How does a protein get a grip on a surface that offers so little grease? Our target is the thiol-disulfide oxidoreductase DCC from Gammaproteobacteria, and the site is a patch of helix, loop and strand, where charged and polar groups surround a few hydrocarbon side chains. Water already serves those polar groups well, so a binder must offer something in exchange.

Here is the target: MGNNNKKTIKVYYNSACPVCNAGIKNQKSKMANCEIDWKDVHTQLGIHNEVSPDLEFVRKRLHAVNEKGEIKVGIEAFEVIWRHSPNEHWKAKLISLPIIKQISIFLYNTFAWFLYKWNLRKHHW

And here is our starting binder, a nanobody: QVQLQESGGGLVQPGGSLRLSCAASGRISSNAFMSWFRQAPGKEREFVATAYWNSDKTFYADSVQGRFTVSRDNAKNTVYLQMNSLKPEDTAVYYCAITNEGRGGGYKLYWGQGTQVTVSS

A model of the two together, with the target as the first chain:
Amino acid sequence: MGNNNKKTIKVYYNSACPVCNAGIKNQKSKMANCEIDWKDVHTQLGIHNEVSPDLEFVRKRLHAVNEKGEIKVGIEAFEVIWRHSPNEHWKAKLISLPIIKQISIFLYNTFAWFLYKWNLRKHHW
Amino acid sequence: QVQLQESGGGLVQPGGSLRLSCAASGRISSNAFMSWFRQAPGKEREFVATAYWNSDKTFYADSVQGRFTVSRDNAKNTVYLQMNSLKPEDTAVYYCAITNEGRGGGYKLYWGQGTQVTVSS
């Protein structure tokens, strides 16, 4: 898990979603340092209460806590991750542009909604 | 900015009771929620209970359901955790945390410094 002295951000994800879990595993492989404290809401019962008392909302949308303690949801959570990924800083800059940010929010939330419904239909939790 | 200070920890025998307090300073929004977590030596931090600032809605971890009660006093900006029927397994540092909406609309997570609870014969 890396050096706890350098963990400045937290990311809350749901490993019971196979697509989400695969995405997180891929993201971890891109990052050599341990700046991110990855928290799995499926295996760490109740840990979602750090960012939301609504577990299903944390399952629906990625959550992160940045260096300043601010809670970011959805595409903004990905922005936090990409800022700490050596080869993905450009993605963070790109989605920070006002028009691109709004488009990304819409696309991510739509995809996340369909993915959440699919997980429910499959009874992954 | 919000600052949190826990108090009320101590040493107690199995079956005993303690009441923890978490005093918040600063501006607390109406949709804030406050949670208790605990961390035993060598273990990951675990959730204990949550209370909303302006609602009676509460949520408890299974391991404490029926033994612990969270309550609040909005006039004092304080949340309480009443811990009854304490077991040695409840020994940990107890932290309070608040998720609060700032004047800019963003939510921010704040932590207290923790208070030690020890349940031992």

We number residues sequentially along each chain, without an antibody numbering scheme. Every structure and outcome here is computed, and none has been tested by experiment.

At the outset, the nanobody's framework meets the target's helical Asn49 and Glu50. Its CDR1 and CDR2 loops reach the target's Pro53, while CDR3 runs beside the target strand carrying Gly69, Glu70 and Ile71. Each variant is built on the best design so far, our working design, and compared with it.

## Positions 50, 52 and 108

We begin with serine in place of Thr50 and methionine in place of Tyr52, both in CDR2, and arginine in place of Lys108 in CDR3. Predicted affinity falls. Arginine forms a salt bridge with the target's Glu70, but lysine's hydrogen bond to the Lys68 backbone goes. Methionine still touches the target's Pro53, while serine loses threonine's hydrogen bond to Asn49. The new charge pair may not repay those losses, and we keep the starting design.

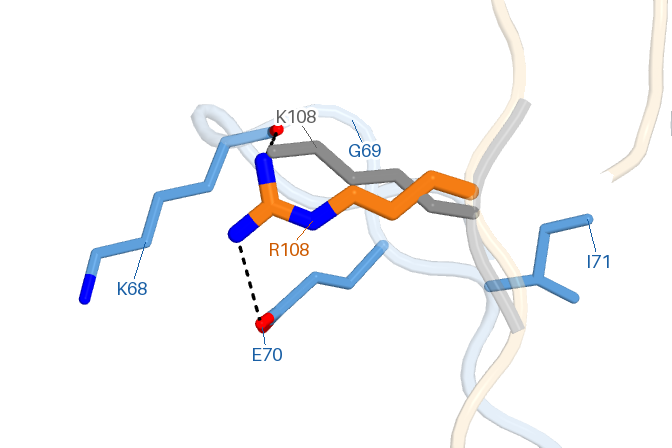
Arginine in place of Lys108 beside the target's Lys68 to Ile71, with the old side chain gray, the new one orange and target residues blue. Throughout, dashed lines are the polar contacts of just the one model drawn; the discussion ignores those that don't recur across predictions.

## Positions 33, 34 and 107

Next come tyrosine in place of Phe33 and leucine in place of Met34, in CDR1, with arginine in place of Tyr107 in CDR3. Together they are predicted to enhance affinity. Tyrosine keeps phenylalanine's contacts with the target's Ser52 and Pro53 and adds hydrogen bonds to the backbone of Asn49 and Ser52. Arginine preserves the backbone pairing with the target's Ile71 and also bonds to the Val51 backbone. Position 34 stays off the interface. Satisfying exposed backbone plausibly helps, though we cannot divide the credit. All three edits enter the working design.

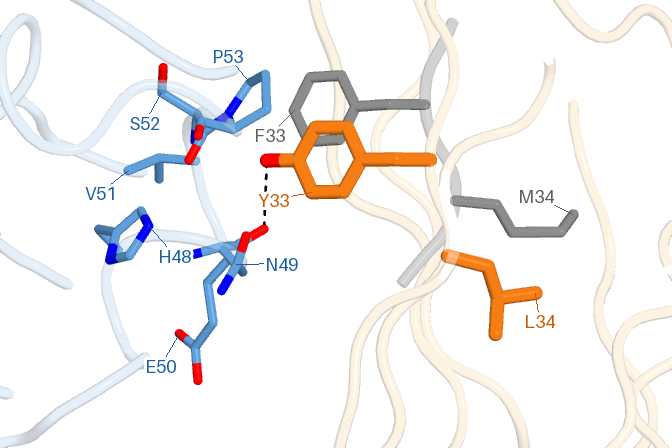
Tyrosine in place of Phe33 and leucine in place of Met34, with the target's His48 to Pro53.

## Position 31

With aspartate in place of Asn31 in CDR1, modelled engagement of the target is reduced. Neither side chain makes lasting contact, yet the binder's Thr99 and Arg107 lose their hydrogen bonds to the target's backbone. The effect seems indirect, and the contacts do not reveal its cause. Asn31 stays.

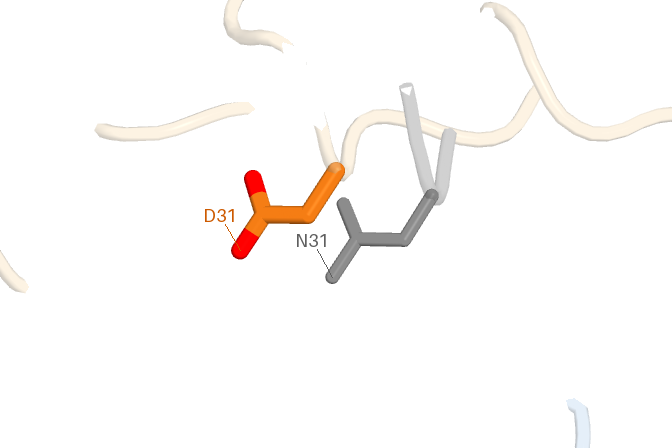
Aspartate in place of Asn31, with no target residue near enough to draw.

## Positions 33, 35 and 99

Now take leucine in place of Tyr33, aspartate in place of Ser35 in CDR1, and valine in place of Thr99 in CDR3. The outcome is a large predicted loss of binding. The complex cannot be placed reliably, so we have no new contacts to read. Tyrosine and threonine both bonded to the target's backbone, and a charge now arrives near its Asn49, but no single edit can be blamed. We keep none.

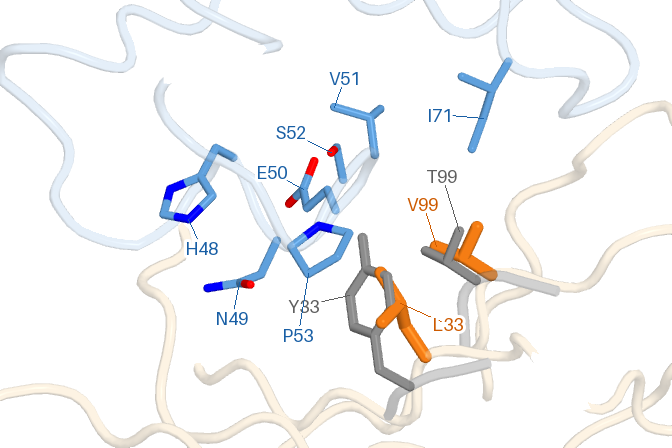
Leucine in place of Tyr33 and valine in place of Thr99, with the target's His48 to Pro53 and Ile71.

## Positions 35 and 52

With threonine in place of Ser35 and aspartate in place of Tyr52, the modelled complex weakens sharply. Threonine, like serine, only grazes the target's Asn49. Tyrosine lay against the target's Pro53, whereas aspartate falls out of contact. A short, charged side chain is probably a poor partner for proline's hydrocarbon ring. We discard both edits.

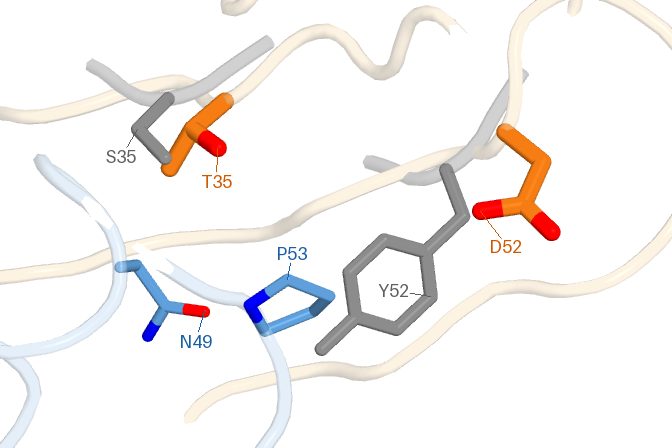
Aspartate in place of Tyr52 and threonine in place of Ser35, with the target's Asn49 and Pro53.

## Positions 52 and 108

Histidine in place of Tyr52, with leucine in place of Lys108, is predicted to bind far more weakly than the working design. Here histidine misses the target's Pro53. Leucine touches the target's Glu70 but has no amino group to bond with the Lys68 backbone. The binder's Tyr33 also loses its hydrogen bonds, suggesting a wider disturbance that either edit could cause. Neither is kept.

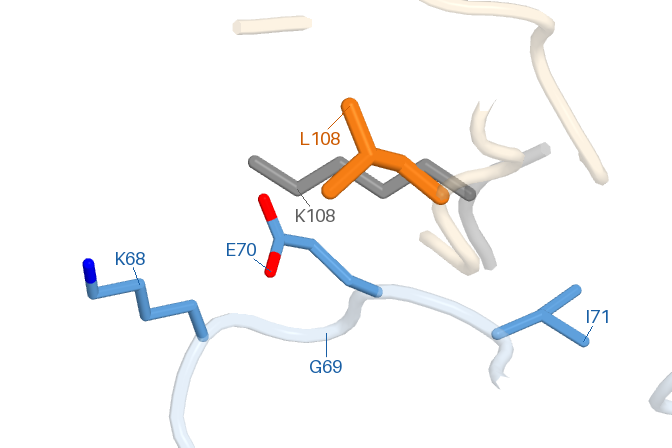
Leucine in place of Lys108, with the target's Lys68 to Ile71.

## Position 33

Threonine in place of Tyr33 brings a steep drop in predicted affinity. Of tyrosine's partners on the target, only Pro53 remains. The binder's Thr50 regains a hydrogen bond to the target's Asn49, while its Thr99 loses the one to Glu50. Threonine has a hydroxyl too, but apparently lacks the reach to deliver it to the target's backbone. Tyrosine stays.

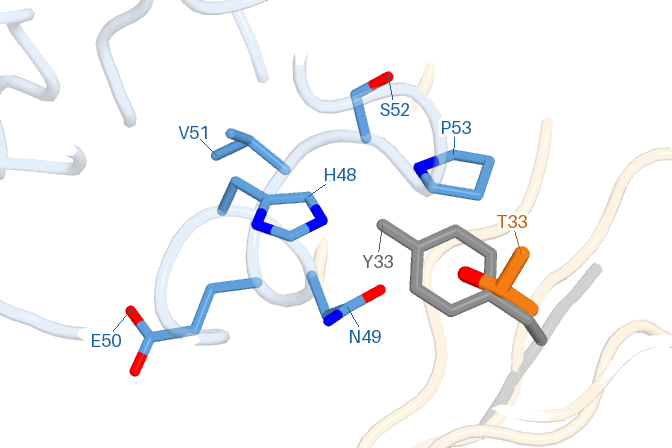
Threonine in place of Tyr33, with the target's His48 to Pro53.

## Position 33 again

Lysine in place of Tyr33 is predicted to reduce affinity severely. No trustworthy arrangement of the complex emerges. Lysine is long and can donate hydrogen bonds, but it is flexible and charged, so we infer that tyrosine's flat, rigid ring matters as well as its reach. We again keep tyrosine.

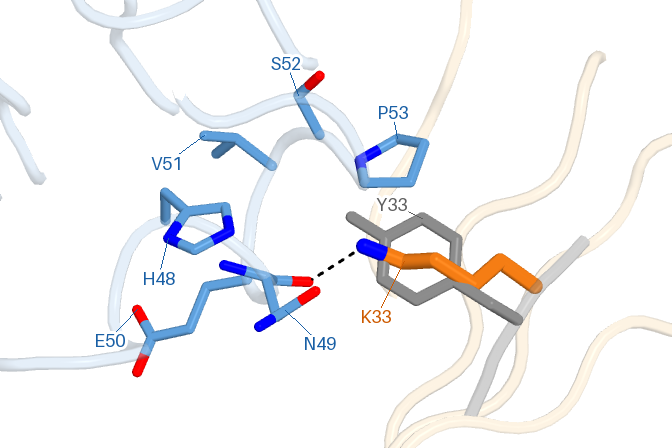
Lysine in place of Tyr33, with the target's His48 to Pro53.

## Positions 35, 52 and 99

Consider aspartate in place of Ser35, threonine in place of Tyr52 and alanine in place of Thr99. Modelled engagement is greatly reduced, and the binder's placement becomes uncertain. The edits remove a ring from the target's Pro53, shrink the side chain beside its Glu50 and put a charge near its Asn49. Any of these could matter, and all are set aside.

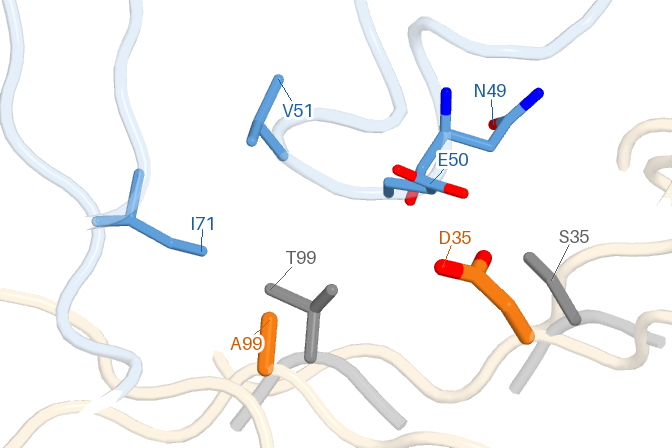
Alanine in place of Thr99 and aspartate in place of Ser35, with the target's Asn49, Glu50, Val51 and Ile71.

## Positions 35, 107 and 109

This variant has threonine in place of Ser35, lysine in place of Arg107 and aspartate in place of Leu109 in CDR3. The result is a major loss of predicted binding, without a dependable model of the complex. Arginine bonded to the target's Val51 backbone, which lysine may not reproduce. Leucine rested against the target's Glu50, where aspartate would risk repulsion. The working design stands.

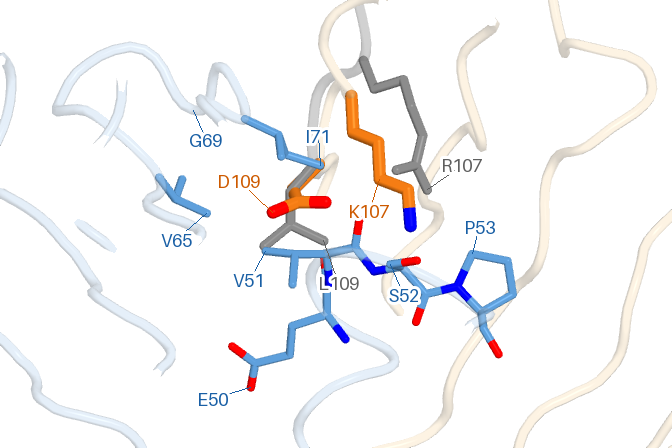
Lysine in place of Arg107 and aspartate in place of Leu109, laid onto the working design's pose near the target's Glu50, Val51, Gly69 and Ile71.

## Positions 50 and 52

With glutamine in place of Thr50 and histidine in place of Tyr52, the modelled complex strengthens. In the working design, threonine merely touches the target's Asn49; glutamine hydrogen-bonds to it, as suits two amides. Histidine now takes over tyrosine's contact with the target's Pro53, which it missed when paired with Leu108. Its fit evidently depends on context. We carry both edits forward.

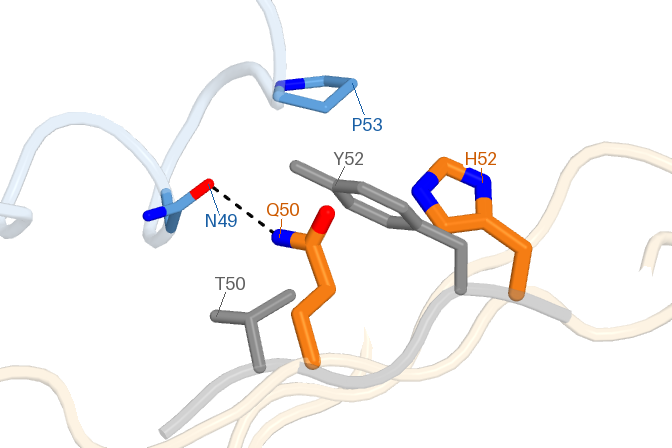
Histidine in place of Tyr52 and glutamine in place of Thr50, with the target's Asn49 and Pro53.

## Position 99

Valine in place of Thr99, on its own, gives stronger predicted binding than the working design. Threonine's hydrogen bond to the target's Glu50 backbone gives way to contact with Ile71. The side chains are nearly the same shape, so the gain plausibly comes from setting a methyl group, instead of a hydroxyl, near hydrocarbon. Notice that this same edit was part of a much poorer variant earlier. Now it joins the working design.

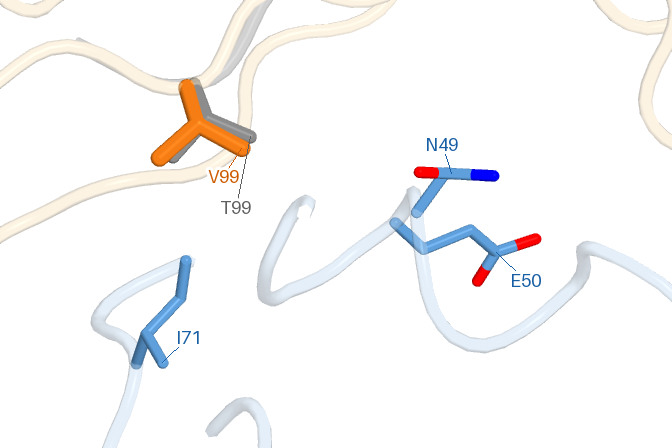
Valine in place of Thr99, with the target's Asn49, Glu50 and Ile71.

## Positions 35 and 108

Glutamine in place of Ser35, with glutamate in place of Lys108, lowers predicted affinity greatly. Glutamine gains a hydrogen bond to the target's Asn49 backbone. Glutamate, however, gives up lysine's bond to the target's Lys68 backbone and sits close to the negative Glu70. Repulsion is a likely cost, although the edits are not separated. We take neither.

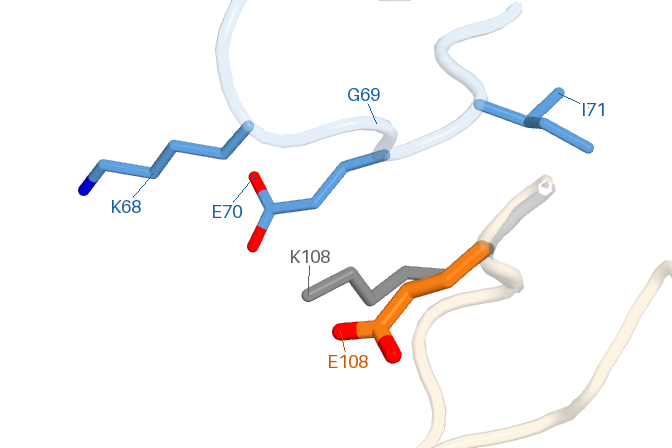
Glutamate in place of Lys108, with the target's Lys68 to Ile71.

## Position 109

Phenylalanine in place of Leu109 is a strongly affinity-reducing edit in the prediction, leaving no credible bound arrangement. Leucine nestles against the target's Glu50 and Ile71 while its backbone pairs with Gly69. Both side chains are hydrophobic, so shape is the likely issue: the ring may be too bulky here. Leucine stays.

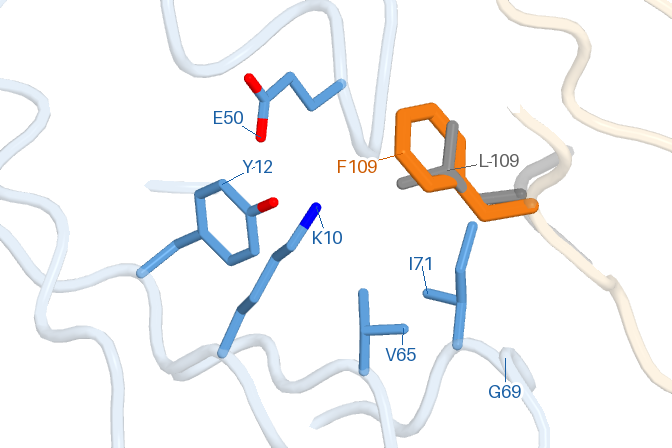
Phenylalanine in place of Leu109, with target residues including Tyr12, Glu50, Val65 and Ile71.

## Positions 33, 50 and 99

Now we try valine in place of Tyr33, alanine in place of Gln50 and threonine in place of Val99. Computed engagement is much reduced. Valine reaches only the target's Pro53, alanine cannot hydrogen-bond to its Asn49, and threonine just brushes its Ile71. The binder's Arg107 also lets go of the target's Val51 backbone. These losses probably add up, and we keep the working design.

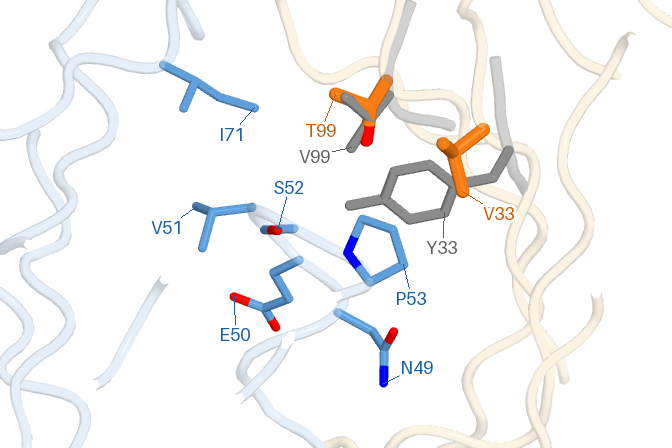
Valine in place of Tyr33 and threonine in place of Val99, with the target's Asn49 to Pro53 and Ile71.

## Positions 35, 108 and 109

Take aspartate in place of Ser35, threonine in place of Lys108 and asparagine in place of Leu109. The outcome is a heavy loss of predicted binding, with the complex unresolved. The side chains that met the target's Lys68 and Ile71 are both replaced. Every variant containing Asp35 has been similarly unresolved, though that edit never appears alone. We keep none of these.

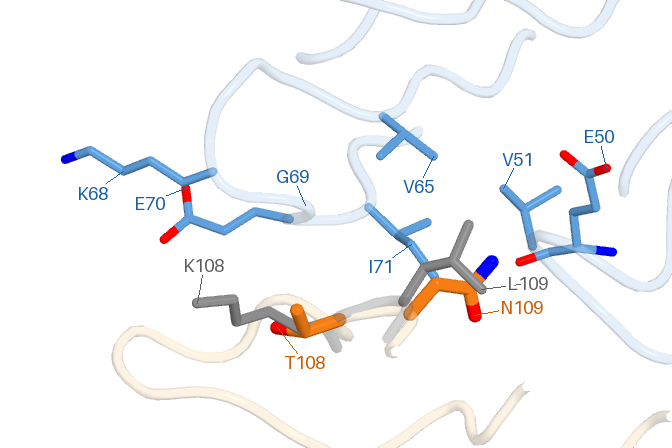
Asparagine in place of Leu109 and threonine in place of Lys108, laid onto the working design's pose near the target's Glu50 and Lys68 to Ile71.

## The design and its target

The best design overall carries Tyr33, Leu34, Gln50, His52, Val99 and Arg107. It is predicted to bind far better than the start, with a confidently modelled interface.

Its sequence is: QVQLQESGGGLVQPGGSLRLSCAASGRISSNAYLSWFRQAPGKEREFVAQAHWNSDKTFYADSVQGRFTVSRDNAKNTVYLQMNSLKPEDTAVYYCAIVNEGRGGGRKLYWGQGTQVTVSS

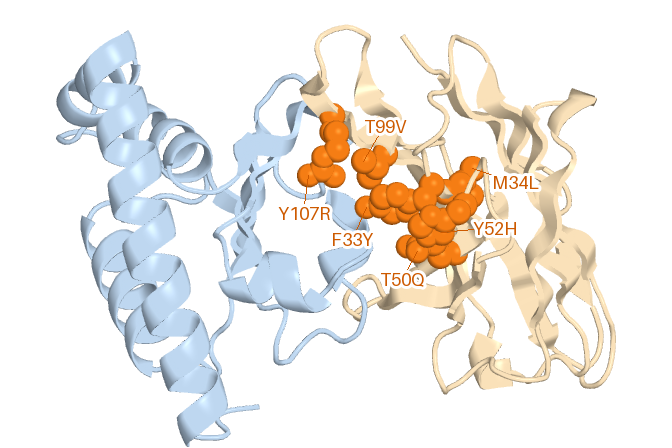
The whole final complex, with the target pale blue, the binder pale orange and side chains that differ from the start as orange spheres.

So what does this target want? The predictions favor hydrogen bonds to its exposed backbone, supported by well-fitted hydrophobic contact. On the binder, that means tyrosine at 33 for the target's Asn49 to Pro53 stretch, arginine at 107 for its Val51 backbone, and lysine at 108 for its Lys68 backbone. Glutamine at 50 suits the target's Asn49, with a ring at 52 against Pro53. Valine at 99 and leucine at 109 meet the target's Ile71, while CDR3 pairs with that strand.

The unedited framework supplies the rest: the binder's Phe37, Phe47 and Trp111 lie against the target's Asn49 and Glu50 region, and its Arg45 forms a salt bridge with Glu50.

The predictions disfavor small side chains or lysine at binder position 33, and phenylalanine at 109. They also caution against acidic residues at 31, 35, 52, 108 and 109, though only position 31 was tested alone. The evidence is clearest for keeping Tyr33 and Leu109, and for choosing valine over threonine at 99.